# An antibody Fv against a NarL family response regulator, mutation by mutation

The starting design was an antibody Fv modelled against a probable NarL family two-component response regulator from bacteria. Every structure and outcome described here was computed, and none was measured.

The target sequence, possibly a single domain: MNNNMEIENNYDLTDREIEVLKLIVAGQSNKAIGKKLFITHHTVKAHLTQIYKKLGVENRTSAAIKAKDDGIIPHQDSKQP

The starting design: VH: QVQLQESGPGLVKPSETLSLTCTVSGFSVGDYAKHWVRQAPGKGLEWLGVIYVLGNVSYNTPFTSRLTISVDTSKNQFSLKLSSVTAADTAVYYCARVRDDYIDHWGQGTLVTVSS VL: EIVLTQSPDFQSVTPKEKVTITCRASQSVLESLHWYQQKPDQSPKLLIKHTSTLESGIPSRFSGSGSGTDFTLTINSLEAEDAATYYCQQLNGSPYTFGQGTKLEIK

Here is the predicted structure of the unmutated complex.
């Protein structure tokens, strides 16, 4: 059973910001994120700006690390051996 | 030719569950954020909830205990269930596709009346 | 939750007049503020996205402006077909919210 609904959102991230952050953690480029979510490149950048501000980080690498470390995005999937 | 079409019973009894289906064409239902919005007679638009591309849902606060939104990709449909309805749930119900952060296509709407 | 308050609720207008509708947000929505037009017995239709960008096919007499918390929809030379209810909408954070609507009637 996947417990992704247990994501801790102590940073007041919006639903869209969580979607974008999930794909950042998955290593996807801004262009790939926009295609997958059906949002524009400009909108991806706008979400990233807010994510960086809310997480207190300056770049996508630090955002991905903080998302995993703080449990915002689960970095362990029990279905993966 | 993006189209969204609501369907379901036009009359629902109090305390029962209101159940609607949105059939989409011109895009895969798994793509885009998808919303339900309603409008009581003579009133404004009220956002009910969303199901996102990644499958997460968010519901407007008054509906969190009563509302379920789901997707059926095999039928190219998404659905709304609203339990324990009252006369206050009488409204036109719209399904909608969201591009970016705005609705770019609306269904034509279906009136649901909650009455004994 | 971000509350959007429109003004006025209702306005009776004469063709060729300039009409201004405002939308005030309870907190900043950045540029993520959109306008919809709903004619009687019809579904809403997107008019302006991201504060000021006209949707394709919308007449140039419509324009939008504003930033942060204060936004305006302007109709520069009203036509009879513009009689409708107008809604602002935001998604800067969950949930989506709409303004209460502004009804324009021709008189």
């Amino acid at each position: 059973m996947n417990n992704n609904m247990e994501i801790e959102n102590n940073y007041d991230l919006t639903d869209r910001e969580i979607e974008v952050l999930k794909l950042i953690v998955a290593g996807q480029s801004n262009k790939a994120i926009g295609k997958k979510l059906f949002i524009t490149h400009h909108t991806v950048k706008a979400h990233l700006t807010q994510i960086y501000k809310k997480l207190g980080v300056e770049n996508r690498t630090s955002a991905a690390i903080k998302a995993k470390d703080d449990g915002i995005i689960p970095h362990q999937d029990s279905k993966q051996p | 030719q993006v189209q969204l079409q609501e369907s379901g019973p036009g009359l629902v009894k109090p305390s029962e569950t209101l159940s609607l289906t949105c059939t989409v064409s011109g895009f895969s239902v798994g793509d885009y954020a998808k919303h339900w919005v309603r409008q009581a007679p003579g009133k404004g638009l009220e956002w009910l909830g969303v199901i996102y591309v990644l499958g997460n849902v968010s519901y407007n606060t008054p509906f969190t205990s009563r509302l379920t939104i789901s997707v059926d990709t095999s039928k190219n449909q998404f659905s709304l269930k609203l339990s324990s309805v009252t006369a206050a749930d009488t409204a036109v119900y719209y399904c909608a596709r969201v591009r970016d952060d705005y609705i770019d296509h609306w269904g034509q709407g279906t009136l649901v009346t909650v009455s004994s | 939750e971000i509350v959007l308050t429109q003004s006025p609720d209702f306005q009776s207008v004469t063709p060729k007049e300039k009409v201004t509708i405002t939308c005030r947000a309870s907190q900043s929505v950045l540029e993520s503020l959109h306008w919809y037009q709903q004619k009687p017995d019809q579904s809403p239709k997107l008019l302006i996205k991201h504060t000021s960008t006209l949707e394709s096919g919308i007449p140039s007499r419509f324009s939008g402006s504003g930033s942060g918390t204060d936004f305006t929809l302007t109709i520069n030379s009203l036509e009879a077909e513009d009689a409708a209810t107008y809604y602002c909408q935001q998604l800067n954070g969950s949930p989506y919210t709409f303004g209460q609507g502004t009804k324009l009637e021709i008189k």

Residues are numbered sequentially along each chain. The heavy chain made most of the contacts. In CDR-H2, Tyr52 lay against target Asp15, Arg16 and Glu19, and both it and heavy-chain Ser58 hydrogen-bonded to that aspartate. Heavy-chain Val53 and Leu54 met target Leu37, while heavy-chain Asp31 and Tyr32 rested on target Phe38. In CDR-H3, Asp100 hydrogen-bonded to target Arg16, Phe38, Thr40 and Thr43. Light-chain Leu30 leaned on target Gln50.

Each round mutated the best design so far, called the parent.

## Round 1: light-chain E31S

Light-chain Glu31, in CDR-L1, had no lasting contact with the target. The E31S variant's predicted binding was stronger than the starting design's, and it became the parent. Serine made no lasting contact either, so direct interactions did not explain the benefit of removing this negative charge.

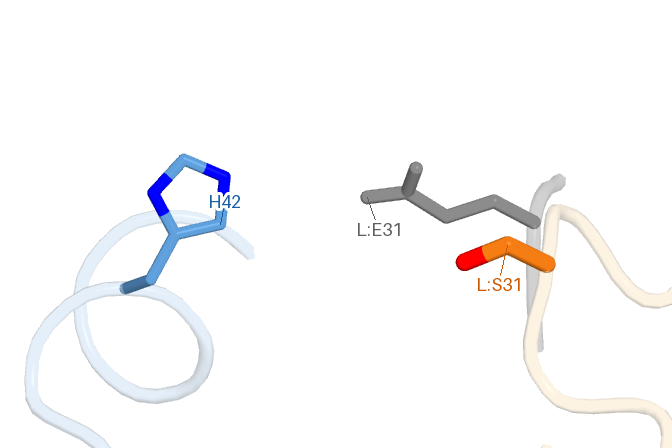
Light-chain E31S near target His42, with the old side chain gray, the new one orange and the target blue. Here and below, any dashes link polar atoms that lie close in one sampled model; only those that persist from model to model count as bonds in the text.

## Round 2: heavy-chain L54H

Heavy-chain Leu54 nestled against target Glu19, Lys22 and Leu37. With L54H, recognition of the target was predicted to deteriorate sharply, and the parent stayed. The variant could not be placed reliably. A flat, polar imidazole probably suited the target's leucine and neighbouring aliphatic stems less well.

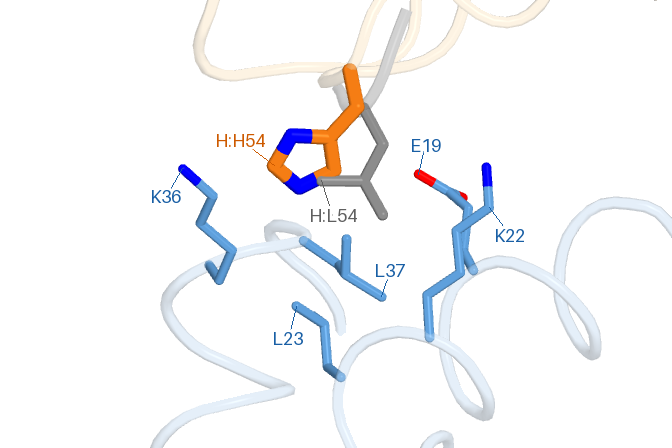
Heavy-chain L54H laid onto the parent's pose, among target Glu19, Lys22, Leu23, Lys36 and Leu37.

## Round 3: light-chain G93S

Light-chain Gly93, in CDR-L3, had no consistent target partner. Where G93S was made, computed affinity climbed, and the mutation was carried forward. The serine only brushed target Thr14, but light-chain Ser94 gained a hydrogen bond to target Asp15. Serine allows fewer backbone conformations than glycine, so it may have steadied the loop and positioned its neighbour.

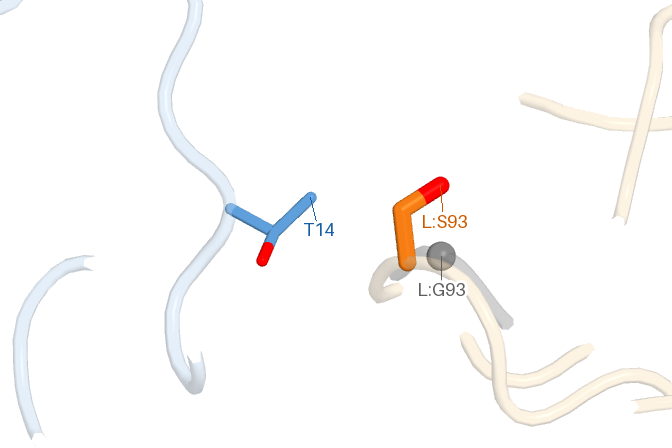
Light-chain G93S beside target Thr14.

## Round 4: light-chain N92F

Light-chain Asn92, in the same loop, grazed target Thr14. Computationally, the binder carrying N92F bound far less favorably than the parent and was set aside. No dependable pose emerged. The bulky ring may have disturbed the loop, since so faint an original contact hardly explained the loss.

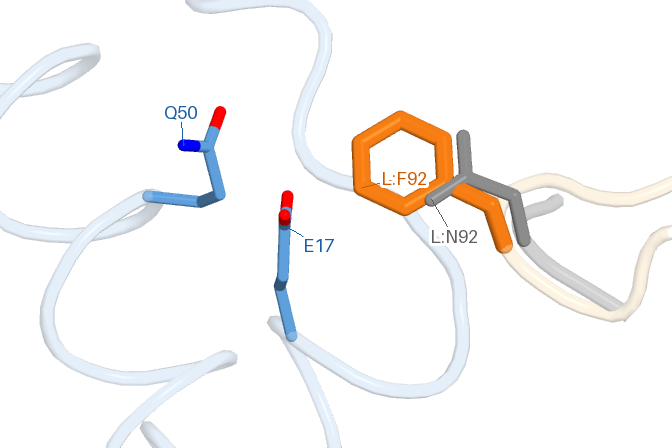
Light-chain N92F with target Glu17 and Gln50.

## Round 5: heavy-chain N56R

Heavy-chain Asn56, in CDR-H2, just reached target Glu19. The sequence containing N56R was predicted to bind much more loosely and was dropped. Its placement was uncertain. Although arginine can pair with glutamate, its length, or repulsion from nearby target Lys22, may have outweighed that attraction.

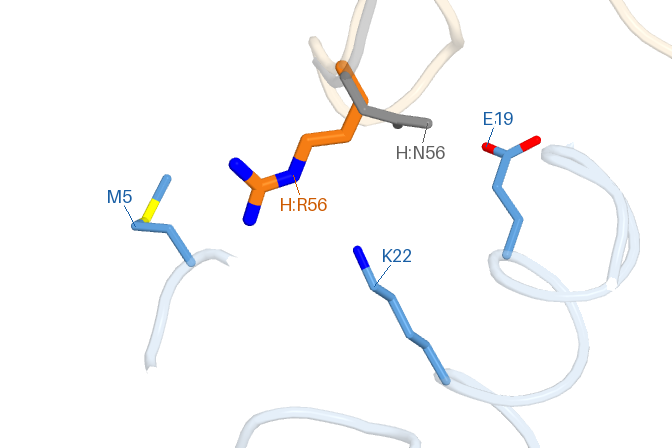
Heavy-chain N56R laid onto the parent's pose, with target Met5, Glu19 and Lys22.

## Round 6: heavy-chain N56D/R99Y and light-chain S31E

Heavy-chain Asn56 and Arg99, the latter in CDR-H3, lightly touched target Glu19 and Phe38 respectively, while light-chain Ser31 had no stable contact. With N56D/R99Y and S31E, modelled binding was far weaker than the parent's, and the set was not kept. No trustworthy pose was found. S31E reversed the gain of round 1 and plausibly contributed, but its share could not be separated from the others.

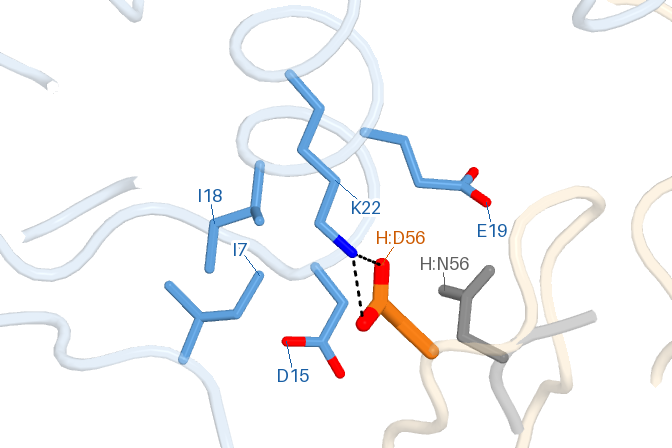
Heavy-chain N56D with target Ile7, Asp15, Ile18, Glu19 and Lys22.

## Round 7: light-chain S32L

Light-chain Ser32, in CDR-L1, made no persistent target contact. With S32L, recognition was expected to continue essentially unaltered, so the parent remained. Leucine found no steady partner either, yet the CDR-H3 contacts shifted. Heavy-chain Asp101 gained a salt bridge to target Arg16 and a hydrogen bond to target His47. Heavy-chain Asp100 lost its backbone hydrogen bond to that arginine and its packing against target Thr43. These changes may have roughly cancelled.

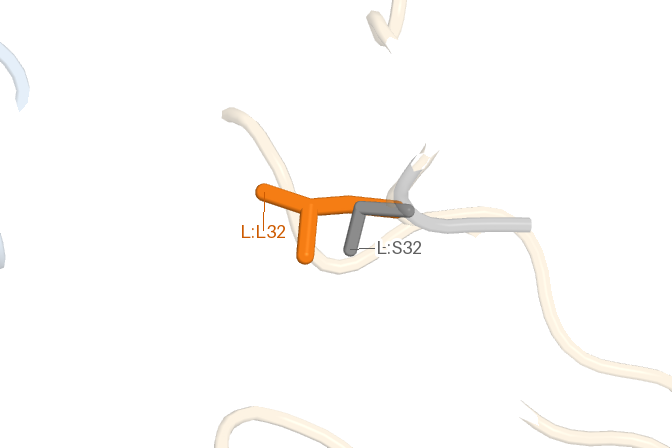
Light-chain S32L, with no target residue close enough to draw.

## Round 8: heavy-chain S58Q

Heavy-chain Ser58 hydrogen-bonded to target Asp15. Where S58Q was made, predicted affinity fell steeply, and serine was retained. The variant had no convincing pose. Glutamine can also donate hydrogen bonds, but it was probably too long for a gap that a short hydroxyl side chain spanned.

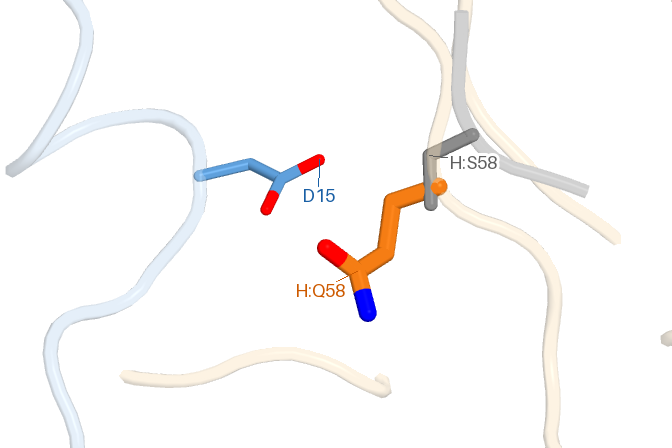
Heavy-chain S58Q beside target Asp15.

## Round 9: heavy-chain D31S

Heavy-chain Asp31, in CDR-H1, rested against target Phe38. Computationally, the D31S binder compared very unfavorably with the parent and was discarded. Its contacts could not be assigned with confidence. Serine may have offered the ring too little surface, or the lost charge may have helped organize the loop.

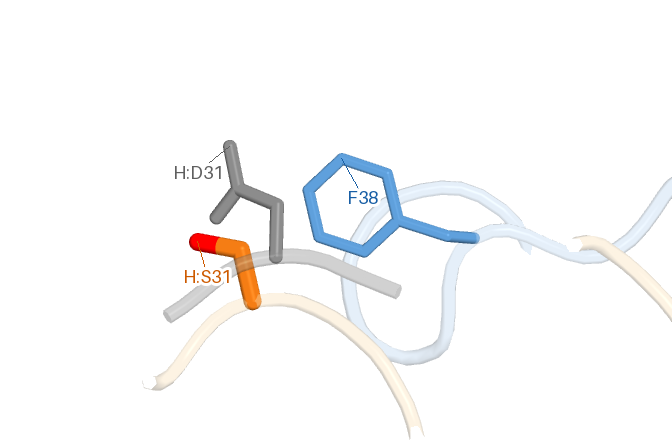
Heavy-chain D31S beside target Phe38.

## Round 10: heavy-chain D31L/Y32F/D100Q

Heavy-chain Asp31 and Tyr32 lay against target Phe38, and heavy-chain Asp100 hydrogen-bonded to target Arg16, Phe38, Thr40 and Thr43. The sequence containing D31L/Y32F/D100Q bound far more loosely in the prediction, and the parent stood. No reliable complex emerged. Replacing a compact carboxylate with a longer, neutral amide could have disrupted the threonine bonds, though either CDR-H1 mutation might also have been responsible.

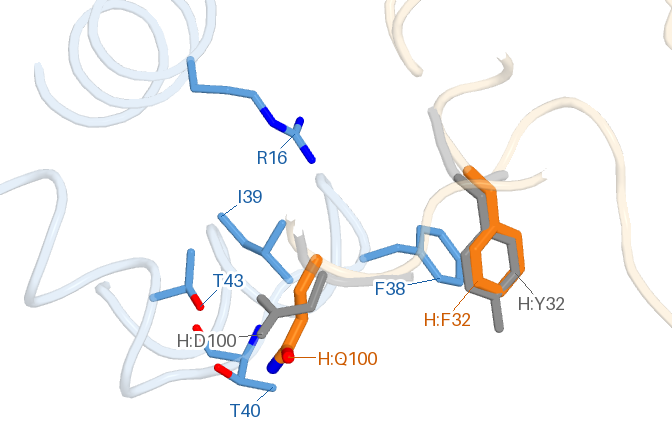
Heavy-chain Y32F/D100Q laid onto the parent's pose, with target Arg16, Phe38, Ile39, Thr40 and Thr43.

## Round 11: heavy-chain L54N/D100Y and light-chain L30S

In this parent, heavy-chain Leu54 touched target Glu19 and Leu37, heavy-chain Asp100 held its hydrogen-bond network, and light-chain Leu30 had no steady partner. Predicted binding with L54N/D100Y and L30S was much weaker, and the variant was rejected. Its pose was unresolved. Lost hydrophobic packing and a tyrosine crowding the target's threonines were both plausible causes, but neither was isolated.

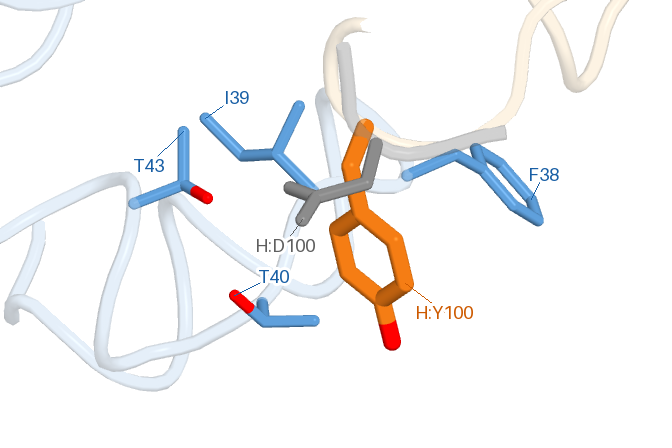
Heavy-chain D100Y laid onto the parent's pose, with target Phe38, Ile39, Thr40 and Thr43.

## Round 12: heavy-chain V53Q

Heavy-chain Val53 sat against target Leu37. With V53Q, recognition was predicted to deteriorate greatly, so valine stayed. The variant could not be positioned confidently. A long, polar side chain was probably a poor substitute in this small hydrophobic contact.

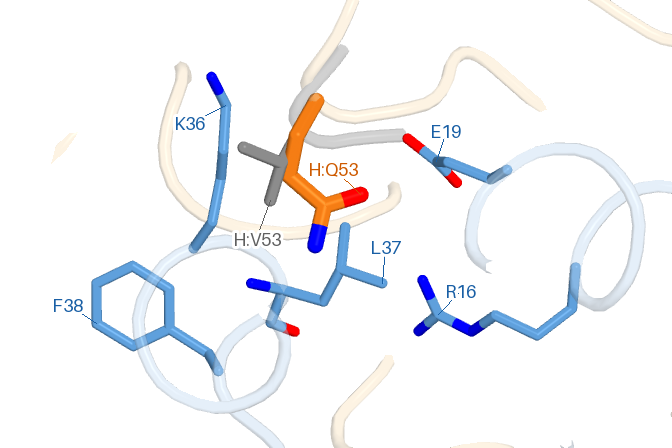
Heavy-chain V53Q with target Arg16, Glu19, Lys36, Leu37 and Phe38.

## Round 13: heavy-chain Y52S/D100M and light-chain S93L

Heavy-chain Tyr52 covered target Asp15, Arg16 and Glu19, heavy-chain Asp100 bonded around target Thr40, and light-chain Ser93 skimmed target Thr14. Where Y52S/D100M and S93L were made, computed affinity plunged, and none was kept. No credible pose remained. The set removed both an aromatic surface and a hydrogen-bonding carboxylate, either of which could have been costly.

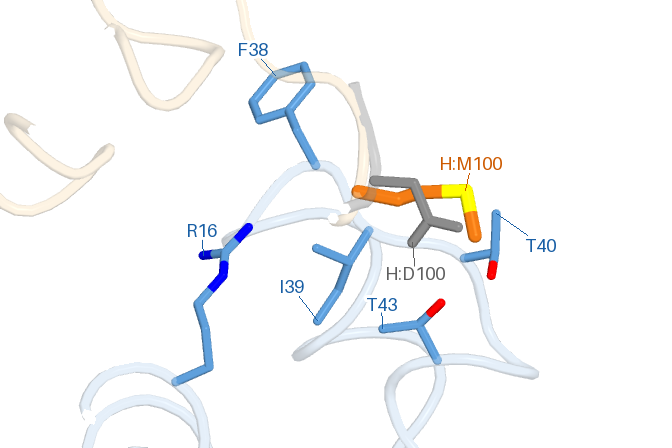
Heavy-chain D100M laid onto the parent's pose, with target Arg16, Phe38, Ile39, Thr40 and Thr43.

## Round 14: heavy-chain R99K and light-chain S94I/Y96F

Heavy-chain Arg99 grazed target Phe38. In CDR-L3, Ser94 hydrogen-bonded to target Asp15, and light-chain Tyr96 brushed target Asp15 and Arg16. Computationally, the binder carrying R99K and S94I/Y96F bound far less favorably, leaving the parent in place. Its binding geometry was uncertain. Both light-chain mutations removed hydroxyls near the target's aspartate, perhaps leaving its charge poorly satisfied, although R99K could not be ruled out.

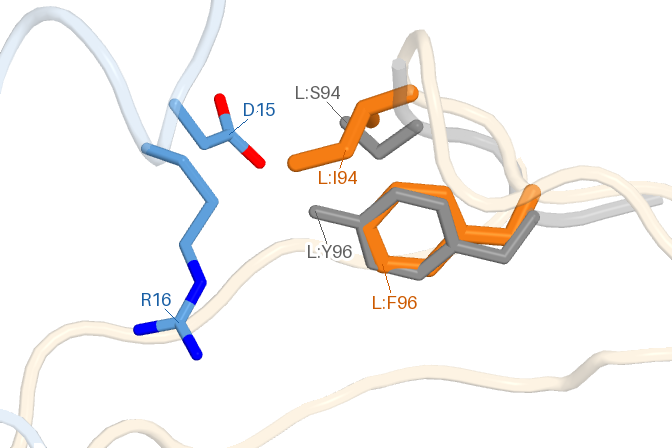
Light-chain S94I/Y96F laid onto the parent's pose, with target Asp15 and Arg16.

## Round 15: heavy-chain Y52F

Heavy-chain Tyr52 hydrogen-bonded to target Asp15 while lying across target Arg16 and Glu19. The sequence containing Y52F was predicted to bind far more loosely and was not adopted. It yielded no reliable pose. Phenylalanine lacks only the hydroxyl, which suggested that the bond to the aspartate mattered greatly.

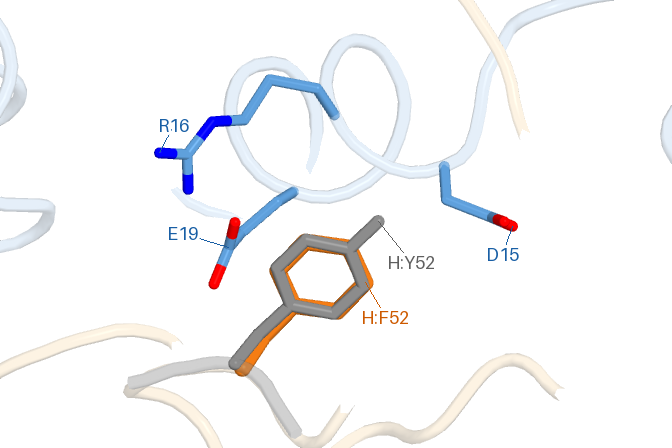
Heavy-chain Y52F with target Asp15, Arg16 and Glu19.

## Round 16: heavy-chain N56D/R99Y and light-chain S32L

Heavy-chain Asn56 and Arg99 made only glancing contact with target Glu19 and Phe38 respectively, and light-chain Ser32 had no regular partner. With N56D/R99Y and S32L, predicted binding was stronger than the parent's, and all three were kept.

Heavy-chain Asp56 formed a salt bridge with target Lys22, heavy-chain Tyr99 settled against target Phe38, and light-chain Leu32 brushed target His47. Heavy-chain Asp100 and Asp101 repeated the contact changes of round 7. Charge pairing and aromatic packing plausibly helped, but the credit belonged to the combination: S32L alone had changed little, and the same heavy-chain pair had fared far worse alongside light-chain S31E.

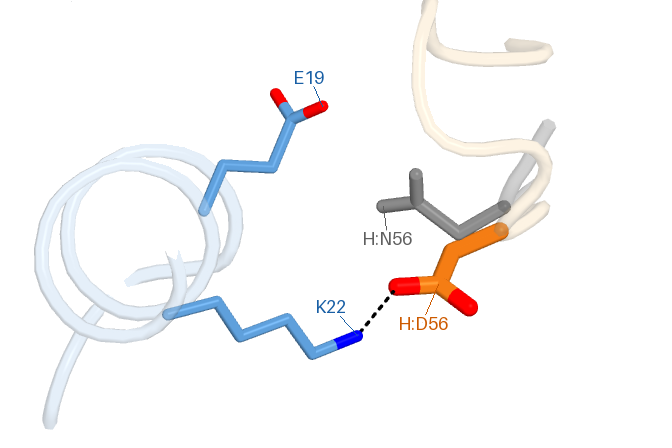
Heavy-chain N56D with target Glu19 and Lys22.

## The resulting design

The best design overall came from round 16 and carried heavy-chain N56D/R99Y and light-chain E31S/S32L/G93S. Its interface was modelled with confidence, and its predicted binding was far better than the starting design's.

Its sequence: VH: QVQLQESGPGLVKPSETLSLTCTVSGFSVGDYAKHWVRQAPGKGLEWLGVIYVLGDVSYNTPFTSRLTISVDTSKNQFSLKLSSVTAADTAVYYCARVYDDYIDHWGQGTLVTVSS VL: EIVLTQSPDFQSVTPKEKVTITCRASQSVLSLLHWYQQKPDQSPKLLIKHTSTLESGIPSRFSGSGSGTDFTLTINSLEAEDAATYYCQQLNSSPYTFGQGTKLEIK

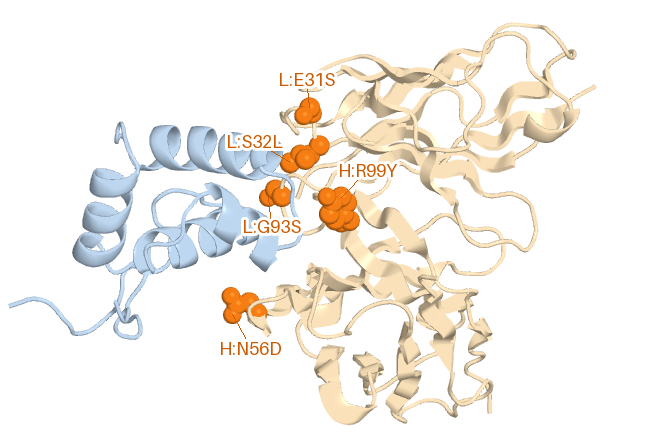
The whole final complex, with the target pale blue, the binder pale orange and side chains that differ from the start as orange spheres.

## What this target wants from a binder

The predictions favored hydroxyl donors facing target Asp15, namely tyrosine at heavy-chain 52 and a short serine at heavy-chain 58. Against target Leu37 they favored aliphatic side chains at heavy-chain 53 and 54. Target Phe38 was best served by heavy-chain Asp31 together with Tyr32 and Tyr99, though only the aspartate was tested alone.

Acidic side chains completed the preferred interface. Heavy-chain Asp56 faced target Lys22, heavy-chain Asp101 met target Arg16 and His47, and heavy-chain Asp100 bonded to target Thr40 and Thr43. Every replacement of Asp100 fared poorly, but always in company with other mutations. In the light chain, serines at 31 and 93 were favored despite little direct contact.

The predictions argued against polar replacements at heavy-chain 53 and 54, loss of the hydroxyl at heavy-chain 52, arginine at heavy-chain 56 and a longer glutamine at heavy-chain 58. They also disfavored serine at heavy-chain 31, glutamate at light-chain 31 and a bulky phenylalanine at light-chain 92.